A phenylalanine on a loop stands out at this site on the target, a dinitrogenase iron-molybdenum cofactor biosynthesis domain-containing protein from the TACK group. The starting design, a helical minibinder of 83 residues, gathers side chains around its ring.

Target: MGKVRVALPTKDDKGLDDEVSEMFGKAKTITIVDISDGKIEEVKMIQNPAASFRFGAGPIVVKTLVDMRTDVIVAGELGPGASALIEDHKMCKVTVKPGTRVREAIKIAEPRFVKIRSRDFEDSSS

Starting design: SLEEYERFVRELAREYIKNPELMKELLKENPEQVEFIKKMAKKMSVDEAYRFYKGLLADAKSEDEKIAIAGLAEMLKEYVKSQ

Predicted structure:
Amino acid sequence: MGKVRVALPTKDDKGLDDEVSEMFGKAKTITIVDISDGKIEEVKMIQNPAASFRFGAGPIVVKTLVDMRTDVIVAGELGPGASALIEDHKMCKVTVKPGTRVREAIKIAEPRFVKIRSRDFEDSSS
Amino acid sequence: SLEEYERFVRELAREYIKNPELMKELLKENPEQVEFIKKMAKKMSVDEAYRFYKGLLADAKSEDEKIAIAGLAEMLKEYVKSQ
């Protein structure tokens, strides 16, 4: 019953063996990991819609992940605008080094999942 | 409020859009991005849109980017929901 959706900006489509990208907003792909009761239930990849955009990639990625009902973002450094939006939407951000394997990044983020399981769903999307 | 949001967008335009033709050129060069953000704007409340554009401005690296962001906010303000 404790479901957590984790999003990681990644380099390719290698799932748990993929690597966290050097860039948040301009990452080629975003890997989505759905975790239920501490177990990985699904791993999927989306193409980053903002990868080719001239400006605003970071905030655009954040808003995209909000719309996907993401609970945790696991990434390297973000710009101040993207960071503020994460906080505004009460998402959890976990910092890892670029190049970290997705499976390891999930382990690093696991202590934060306890807080997510009790989170308030009262936030309106509008 | 819608009134506060419209004032924000108007003030942003006054600050960054001194040359409307440059603003139009910057947006015309990025049609896929404009269309993508338009779809996002249709799903945003005025509070969400305000915070989104402030986020874009905070991460902007150049004056041209700020001009484009201001133009985008002005162009898309009618698509943002008031509720």

Structures and effects here are computed, not measured, with each verdict reflecting how a model rates the interface. Every replacement is made in the working design, the best binder so far.

## Variant 1: p.Gln33Asn

Q: Binder Gln33, in helix 3, lies against target Phe53 and Phe55 and hydrogen-bonds to the backbone of Arg54 and Phe55. What does a shorter amide do?

A: It is predicted to be severely damaging. No reliable pose emerges, perhaps because asparagine cannot reach the same backbone groups in this design.

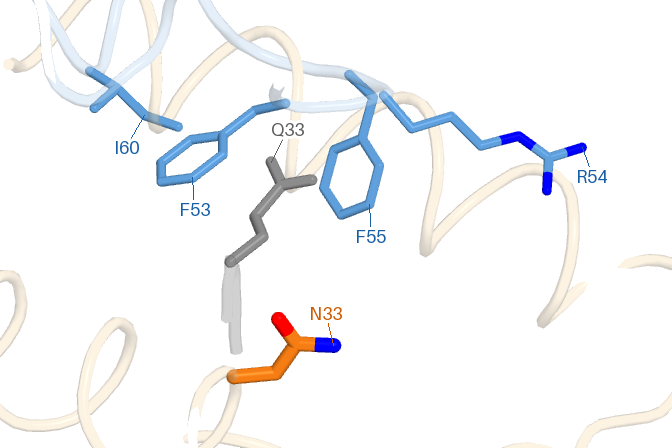
Binder p.Gln33Asn overlaid on the earlier pose, old side chain gray and new orange, with target Phe53, Arg54 and Phe55 in blue. Only one of the repeated predictions is pictured each time, with dashes for its possible hydrogen bonds; some don't hold up in repeat predictions, and the text doesn't count them.

## Variant 2: p.Gln33Glu, p.Met44Phe

Q: Suppose the same glutamine becomes an acid, while binder Met44, on a loop touching target Lys63, becomes aromatic?

A: The prediction is heavily damaging, leaving the binder's placement uncertain. Glutamate lacks the amide's hydrogen-bond donor, which may matter, but either replacement could be responsible.

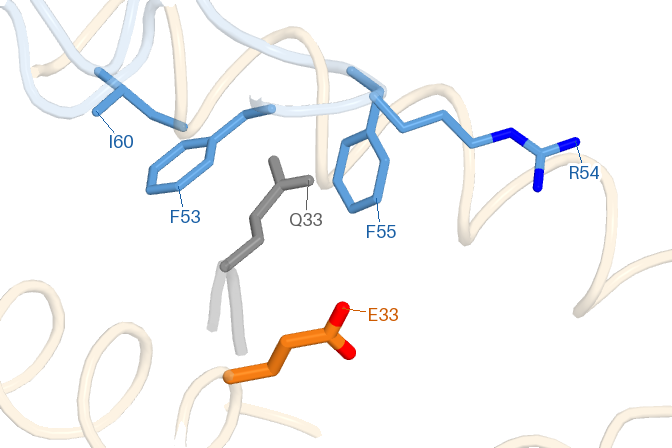
Binder p.Gln33Glu overlaid on the earlier pose, beside target Phe53, Arg54 and Phe55.

## Variant 3: p.Leu27Phe, p.Met40Arg

Q: Binder Leu27, in helix 2, has no lasting target contact, while Met40, in helix 3, rests on target Lys63. How do phenylalanine and arginine fare?

A: Together they are predicted to be damaging. Phe27 finds no steady partner, and Arg40 still meets target Lys63, possibly at the cost of repulsion between positive charges.

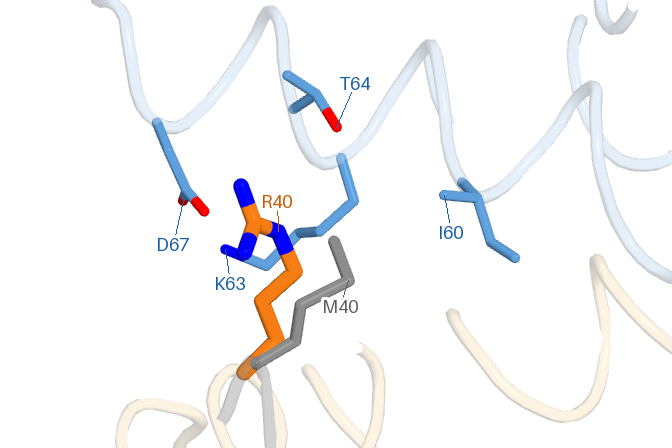
Binder p.Met40Arg with target Ile60, Lys63, Thr64 and Asp67.

## Variant 4: p.Gly55Asn, p.Leu56Asn

Q: In helix 4, binder Gly55 grazes target Pro59, Gly81 and Leu85, and binder Leu56 covers target Gly56 and Pro59. What if both become asparagine?

A: This is predicted to be very damaging, and no dependable complex results. Polar amides may suit this largely nonpolar patch poorly, though their effects cannot be separated.

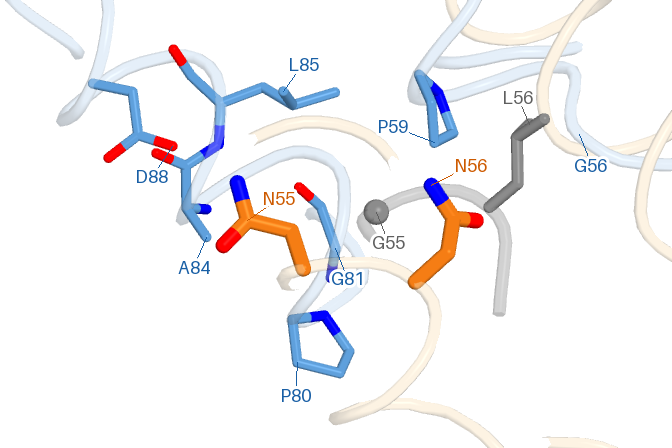
Binder p.Gly55Asn and p.Leu56Asn overlaid on the earlier pose, near target Gly56, Pro59, Gly81 and Leu85.

## Variant 5: p.Asp59Pro, p.Gln83Leu

Q: Binder Asp59, in helix 4, touches target Pro59, Gly79 and Gly81 and hydrogen-bonds to the backbone of Gly81 and Ala82. The binder's terminal Gln83 has no regular contact. What follows from proline and leucine?

A: A severely damaging effect is predicted, with no settled pose. Proline is the likelier cause, since it removes the carboxylate and can distort a helix, but it is not tested alone.

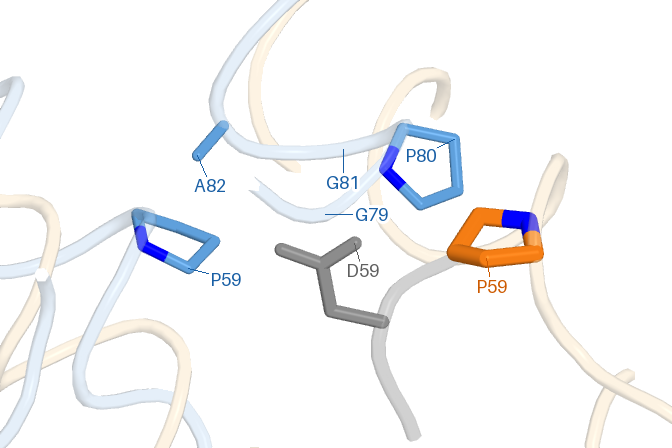
Binder p.Asp59Pro overlaid on the earlier pose, beside target Gly79, Gly81 and Ala82.

## Variant 6: p.Tyr53Phe, p.Glu65Asp

Q: Binder Tyr53, in helix 4, makes no consistent target contact, and Glu65, in helix 5, leans on target Phe55. What comes of trimming both?

A: The pair is predicted to be advantageous and enters the working design. Asp65 keeps the ring contact and adds a salt bridge to target Arg54, while binder Met40 gains target Ile60. The fit may be closer, but neither replacement can take sole credit.

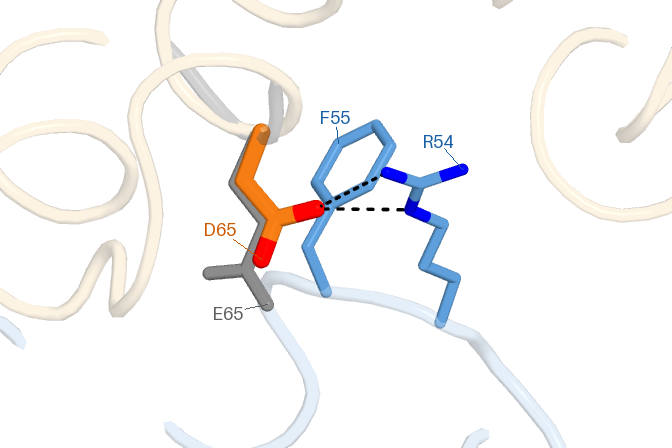
Binder p.Glu65Asp with target Arg54 and Phe55.

## Variant 7: p.Arg51Glu, p.Leu72Ile

Q: Binder Arg51, in helix 4, now forms a salt bridge with target Asp88, and binder Leu72, in helix 5, touches target Phe55. What if the charge reverses and the branch moves?

A: Both together are predicted to be tolerated, and the working design stays. Ile72 still meets the ring, while Glu51 sits near the like-charged Asp88, suggesting that this bridge contributes little.

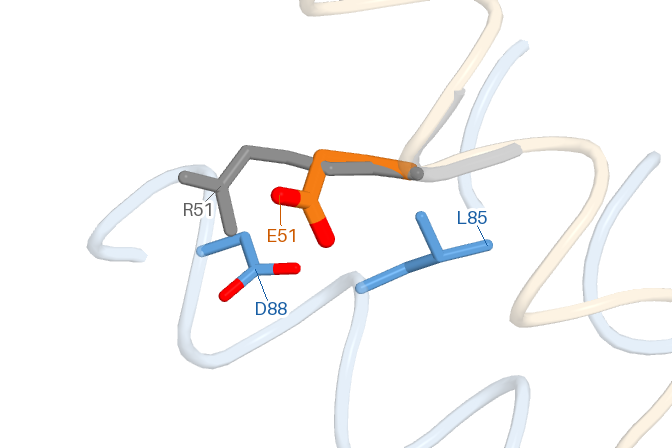
Binder p.Arg51Glu with target Leu85 and Asp88.

## Variant 8: p.Gln33Trp, p.Met40Ile

Q: Binder Gln33 holds the target's Phe55 loop, and binder Met40 spans target Ile60 and Lys63. How do tryptophan and isoleucine compare?

A: They are predicted to be highly damaging, and the pose becomes unreliable. The bulky indole may crowd the loop, although isoleucine could share the blame.

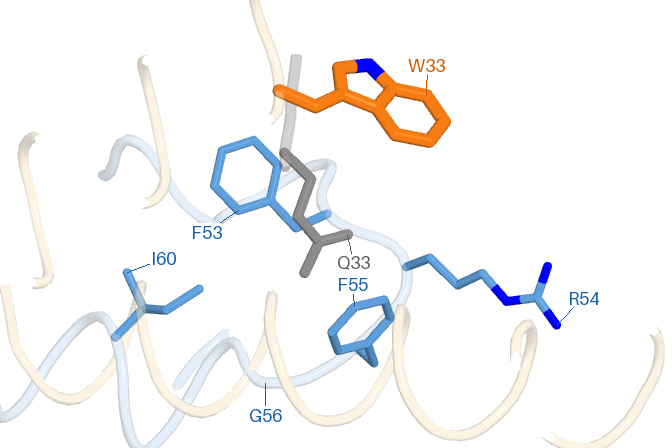
Binder p.Gln33Trp overlaid on the earlier pose, with target Phe53, Arg54 and Phe55.

## Variant 9: p.Gly55Leu

Q: Binder Gly55 only brushes target Pro59, Gly81 and Leu85. What does a large nonpolar side chain bring?

A: Leucine is predicted to be damaging. It contacts target Gly81, Ala84 and Leu85, but binder Arg51 and Phe52 lose packing against target Asp88 and Ile60, respectively. Despite gains elsewhere, its bulk seems to shift the interface unfavorably.

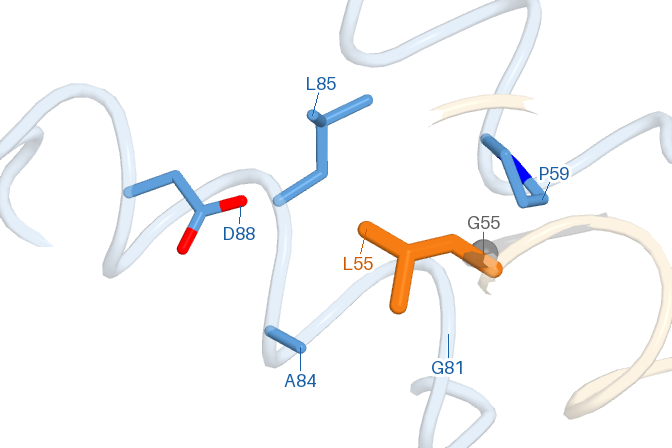
Binder p.Gly55Leu with target Gly81, Ala84 and Leu85.

## Variant 10: p.Met40Tyr

Q: Binder Met40 lies across target Ile60 and Lys63. What happens with tyrosine?

A: The predicted effect is damaging. Tyr40 keeps target Lys63 and hydrogen-bonds to Thr64 but leaves Ile60. Flexible methionine may follow this surface better than a rigid ring.

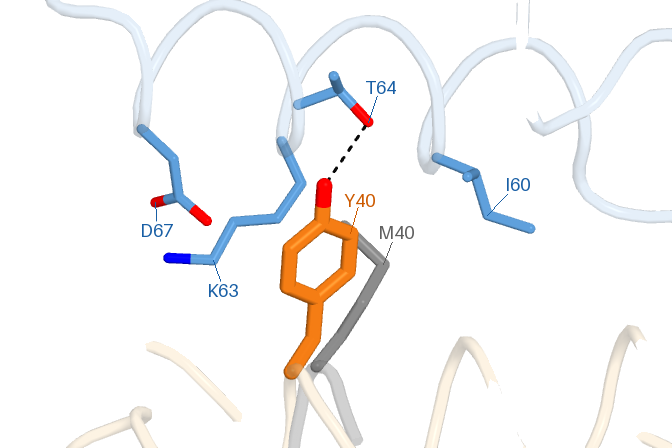
Binder p.Met40Tyr with target Ile60, Lys63 and Thr64.

## Variant 11: p.Asp65Ser

Q: Binder Asp65 pairs with target Arg54 and touches Phe55. Does its charge matter?

A: Serine is predicted to be tolerated, though it is not carried forward. The ring contact survives without the salt bridge, so that bridge probably does not explain the earlier gain.

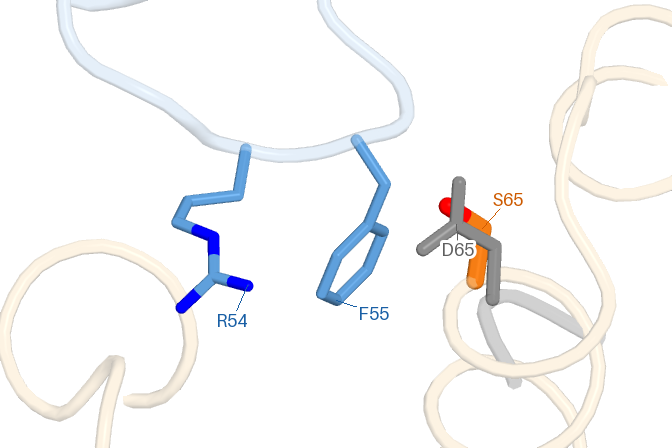
Binder p.Asp65Ser with target Arg54 and Phe55.

## Variant 12: p.Phe52Ile

Q: Binder Phe52, in helix 4, sits against target Pro59, Ile60 and Lys63. How does a smaller hydrophobic residue do?

A: Isoleucine is predicted to be damaging. It touches target Lys63 and Leu85 but gives up Pro59 and Ile60. Binder Leu56 picks up Ile60, apparently too little to replace the broad ring.

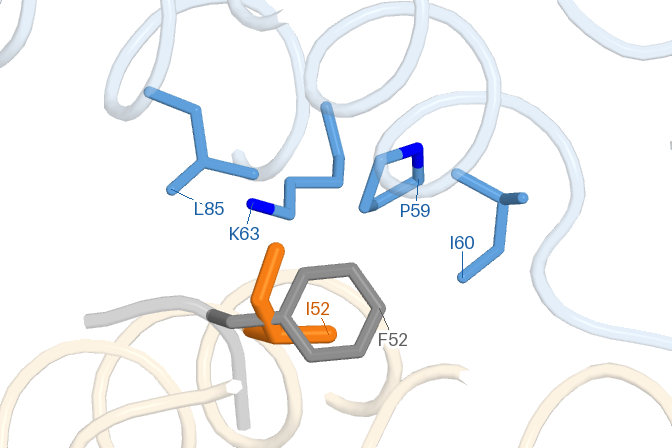
Binder p.Phe52Ile with target Pro59, Ile60, Lys63 and Leu85.

## Variant 13: p.Arg51Met

Q: What if binder Arg51, the salt-bridge partner of target Asp88, becomes uncharged?

A: The change is predicted to be tolerated, leaving the working design as it is. Met51 still rests against Asp88, again implying that the charge is dispensable.

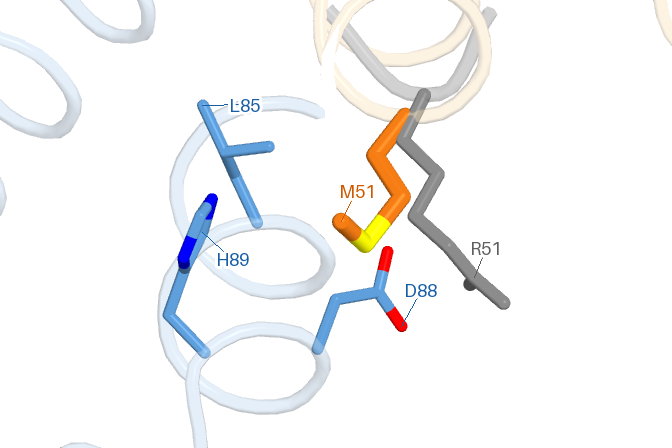
Binder p.Arg51Met with target Leu85, Asp88 and His89.

## Variant 14: p.Gln33Asn

Q: Binder Gln33 still touches target Phe53 and Phe55 and bonds to that loop's backbone. What does asparagine do now that the binder carries Phe53 and Asp65?

A: Here it is predicted to be advantageous, and it joins the working design. Asn33 keeps both rings and the bond to target Phe55, losing the bond to Arg54. Binder Asn30 and Ile37 now reach Phe55, and binder Asp59 reaches target Pro80. The shorter amide may draw the loop closer, a benefit that seems to depend on one or both earlier replacements.

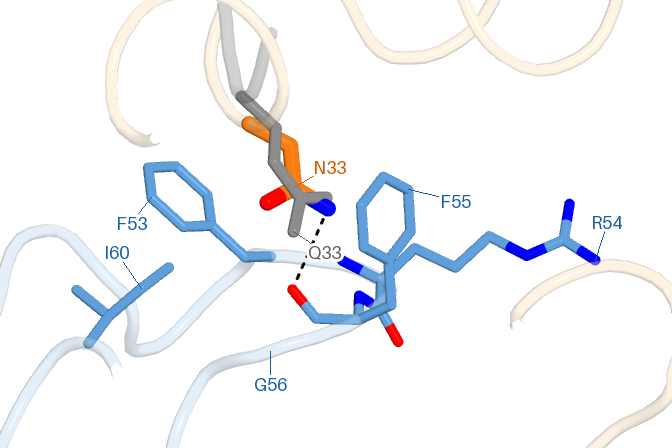
Binder p.Gln33Asn with target Phe53, Arg54 and Phe55.

## Variant 15: p.Phe36Tyr

Q: Binder Phe36, in helix 3, nestles among target Pro49, Phe53 and Ile60. What does an added hydroxyl change?

A: It is predicted to be tolerated, but is not kept. Tyr36 has the same partners, so the ring presumably does the work.

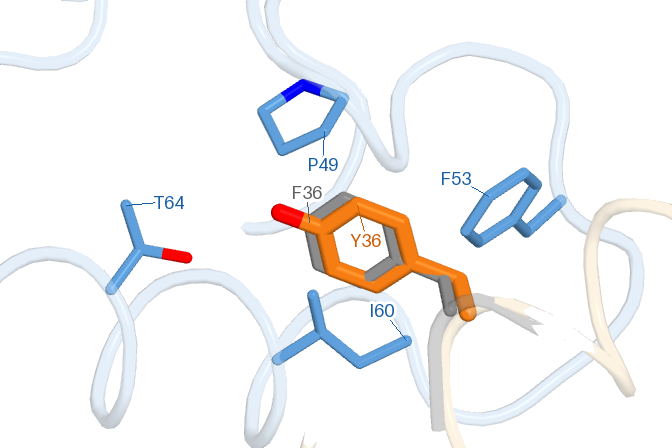
Binder p.Phe36Tyr with target Pro49, Phe53 and Ile60.

## Variant 16: p.Gly55Ala

Q: Binder Gly55 skims target Pro59, Gly81 and Leu85. What about adding a methyl group?

A: Alanine is predicted to be tolerated, and glycine stays. Ala55 settles against those same residues, suggesting room for a small side chain but little reward.

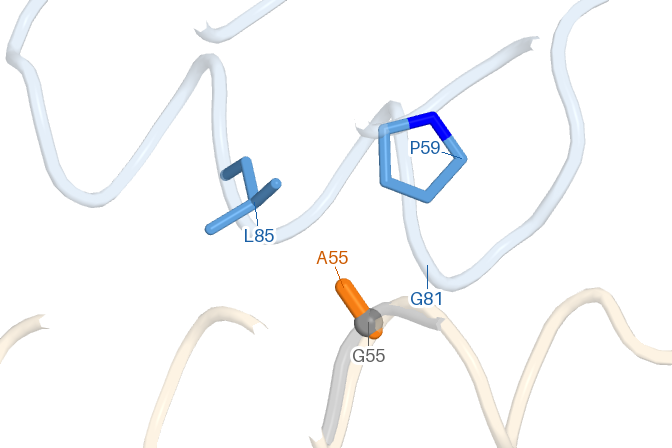
Binder p.Gly55Ala with target Pro59, Gly81 and Leu85.

## What the target wants

The best design overall is variant 14, carrying p.Gln33Asn, p.Tyr53Phe and p.Glu65Asp. It is predicted to improve on the start, and its interface is modelled with confidence.

Final design: SLEEYERFVRELAREYIKNPELMKELLKENPENVEFIKKMAKKMSVDEAYRFFKGLLADAKSEDDKIAIAGLAEMLKEYVKSQ

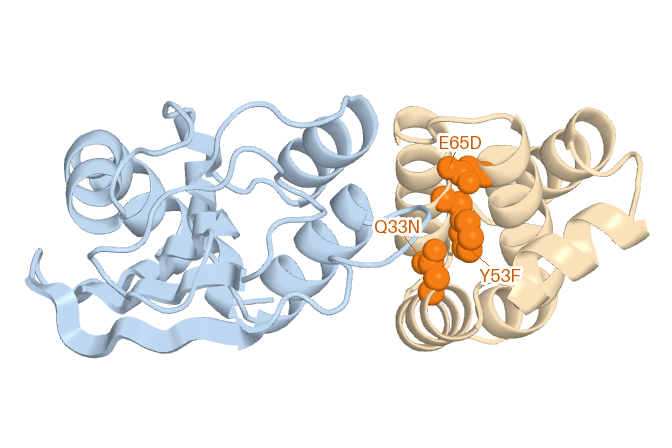
The final complex, target pale blue and binder pale orange, with side chains that differ from the start as orange spheres.

The predictions favor enclosing target Phe55 with binder Asn30, Asn33, Ile37, Asp65, Ala68, Ile69 and Leu72. Binder position 33 does best with an amide that bonds to the loop's backbone, its preferred length depending on the rest of the design. Around target Pro59 and Ile60, the favored binder has aromatic rings at 36 and 52, flexible methionine at 40, and glycine or alanine at 55. Binder Leu56 and the backbone-bonding Asp59 look worth keeping, though each is changed only alongside another residue.

Salt bridges from binder positions 51 and 65 appear optional. The predictions argue against leucine at 55, tyrosine at 40 and isoleucine at 52 and, less certainly, against acid or bulk at 33, arginine at 40 and proline at 59.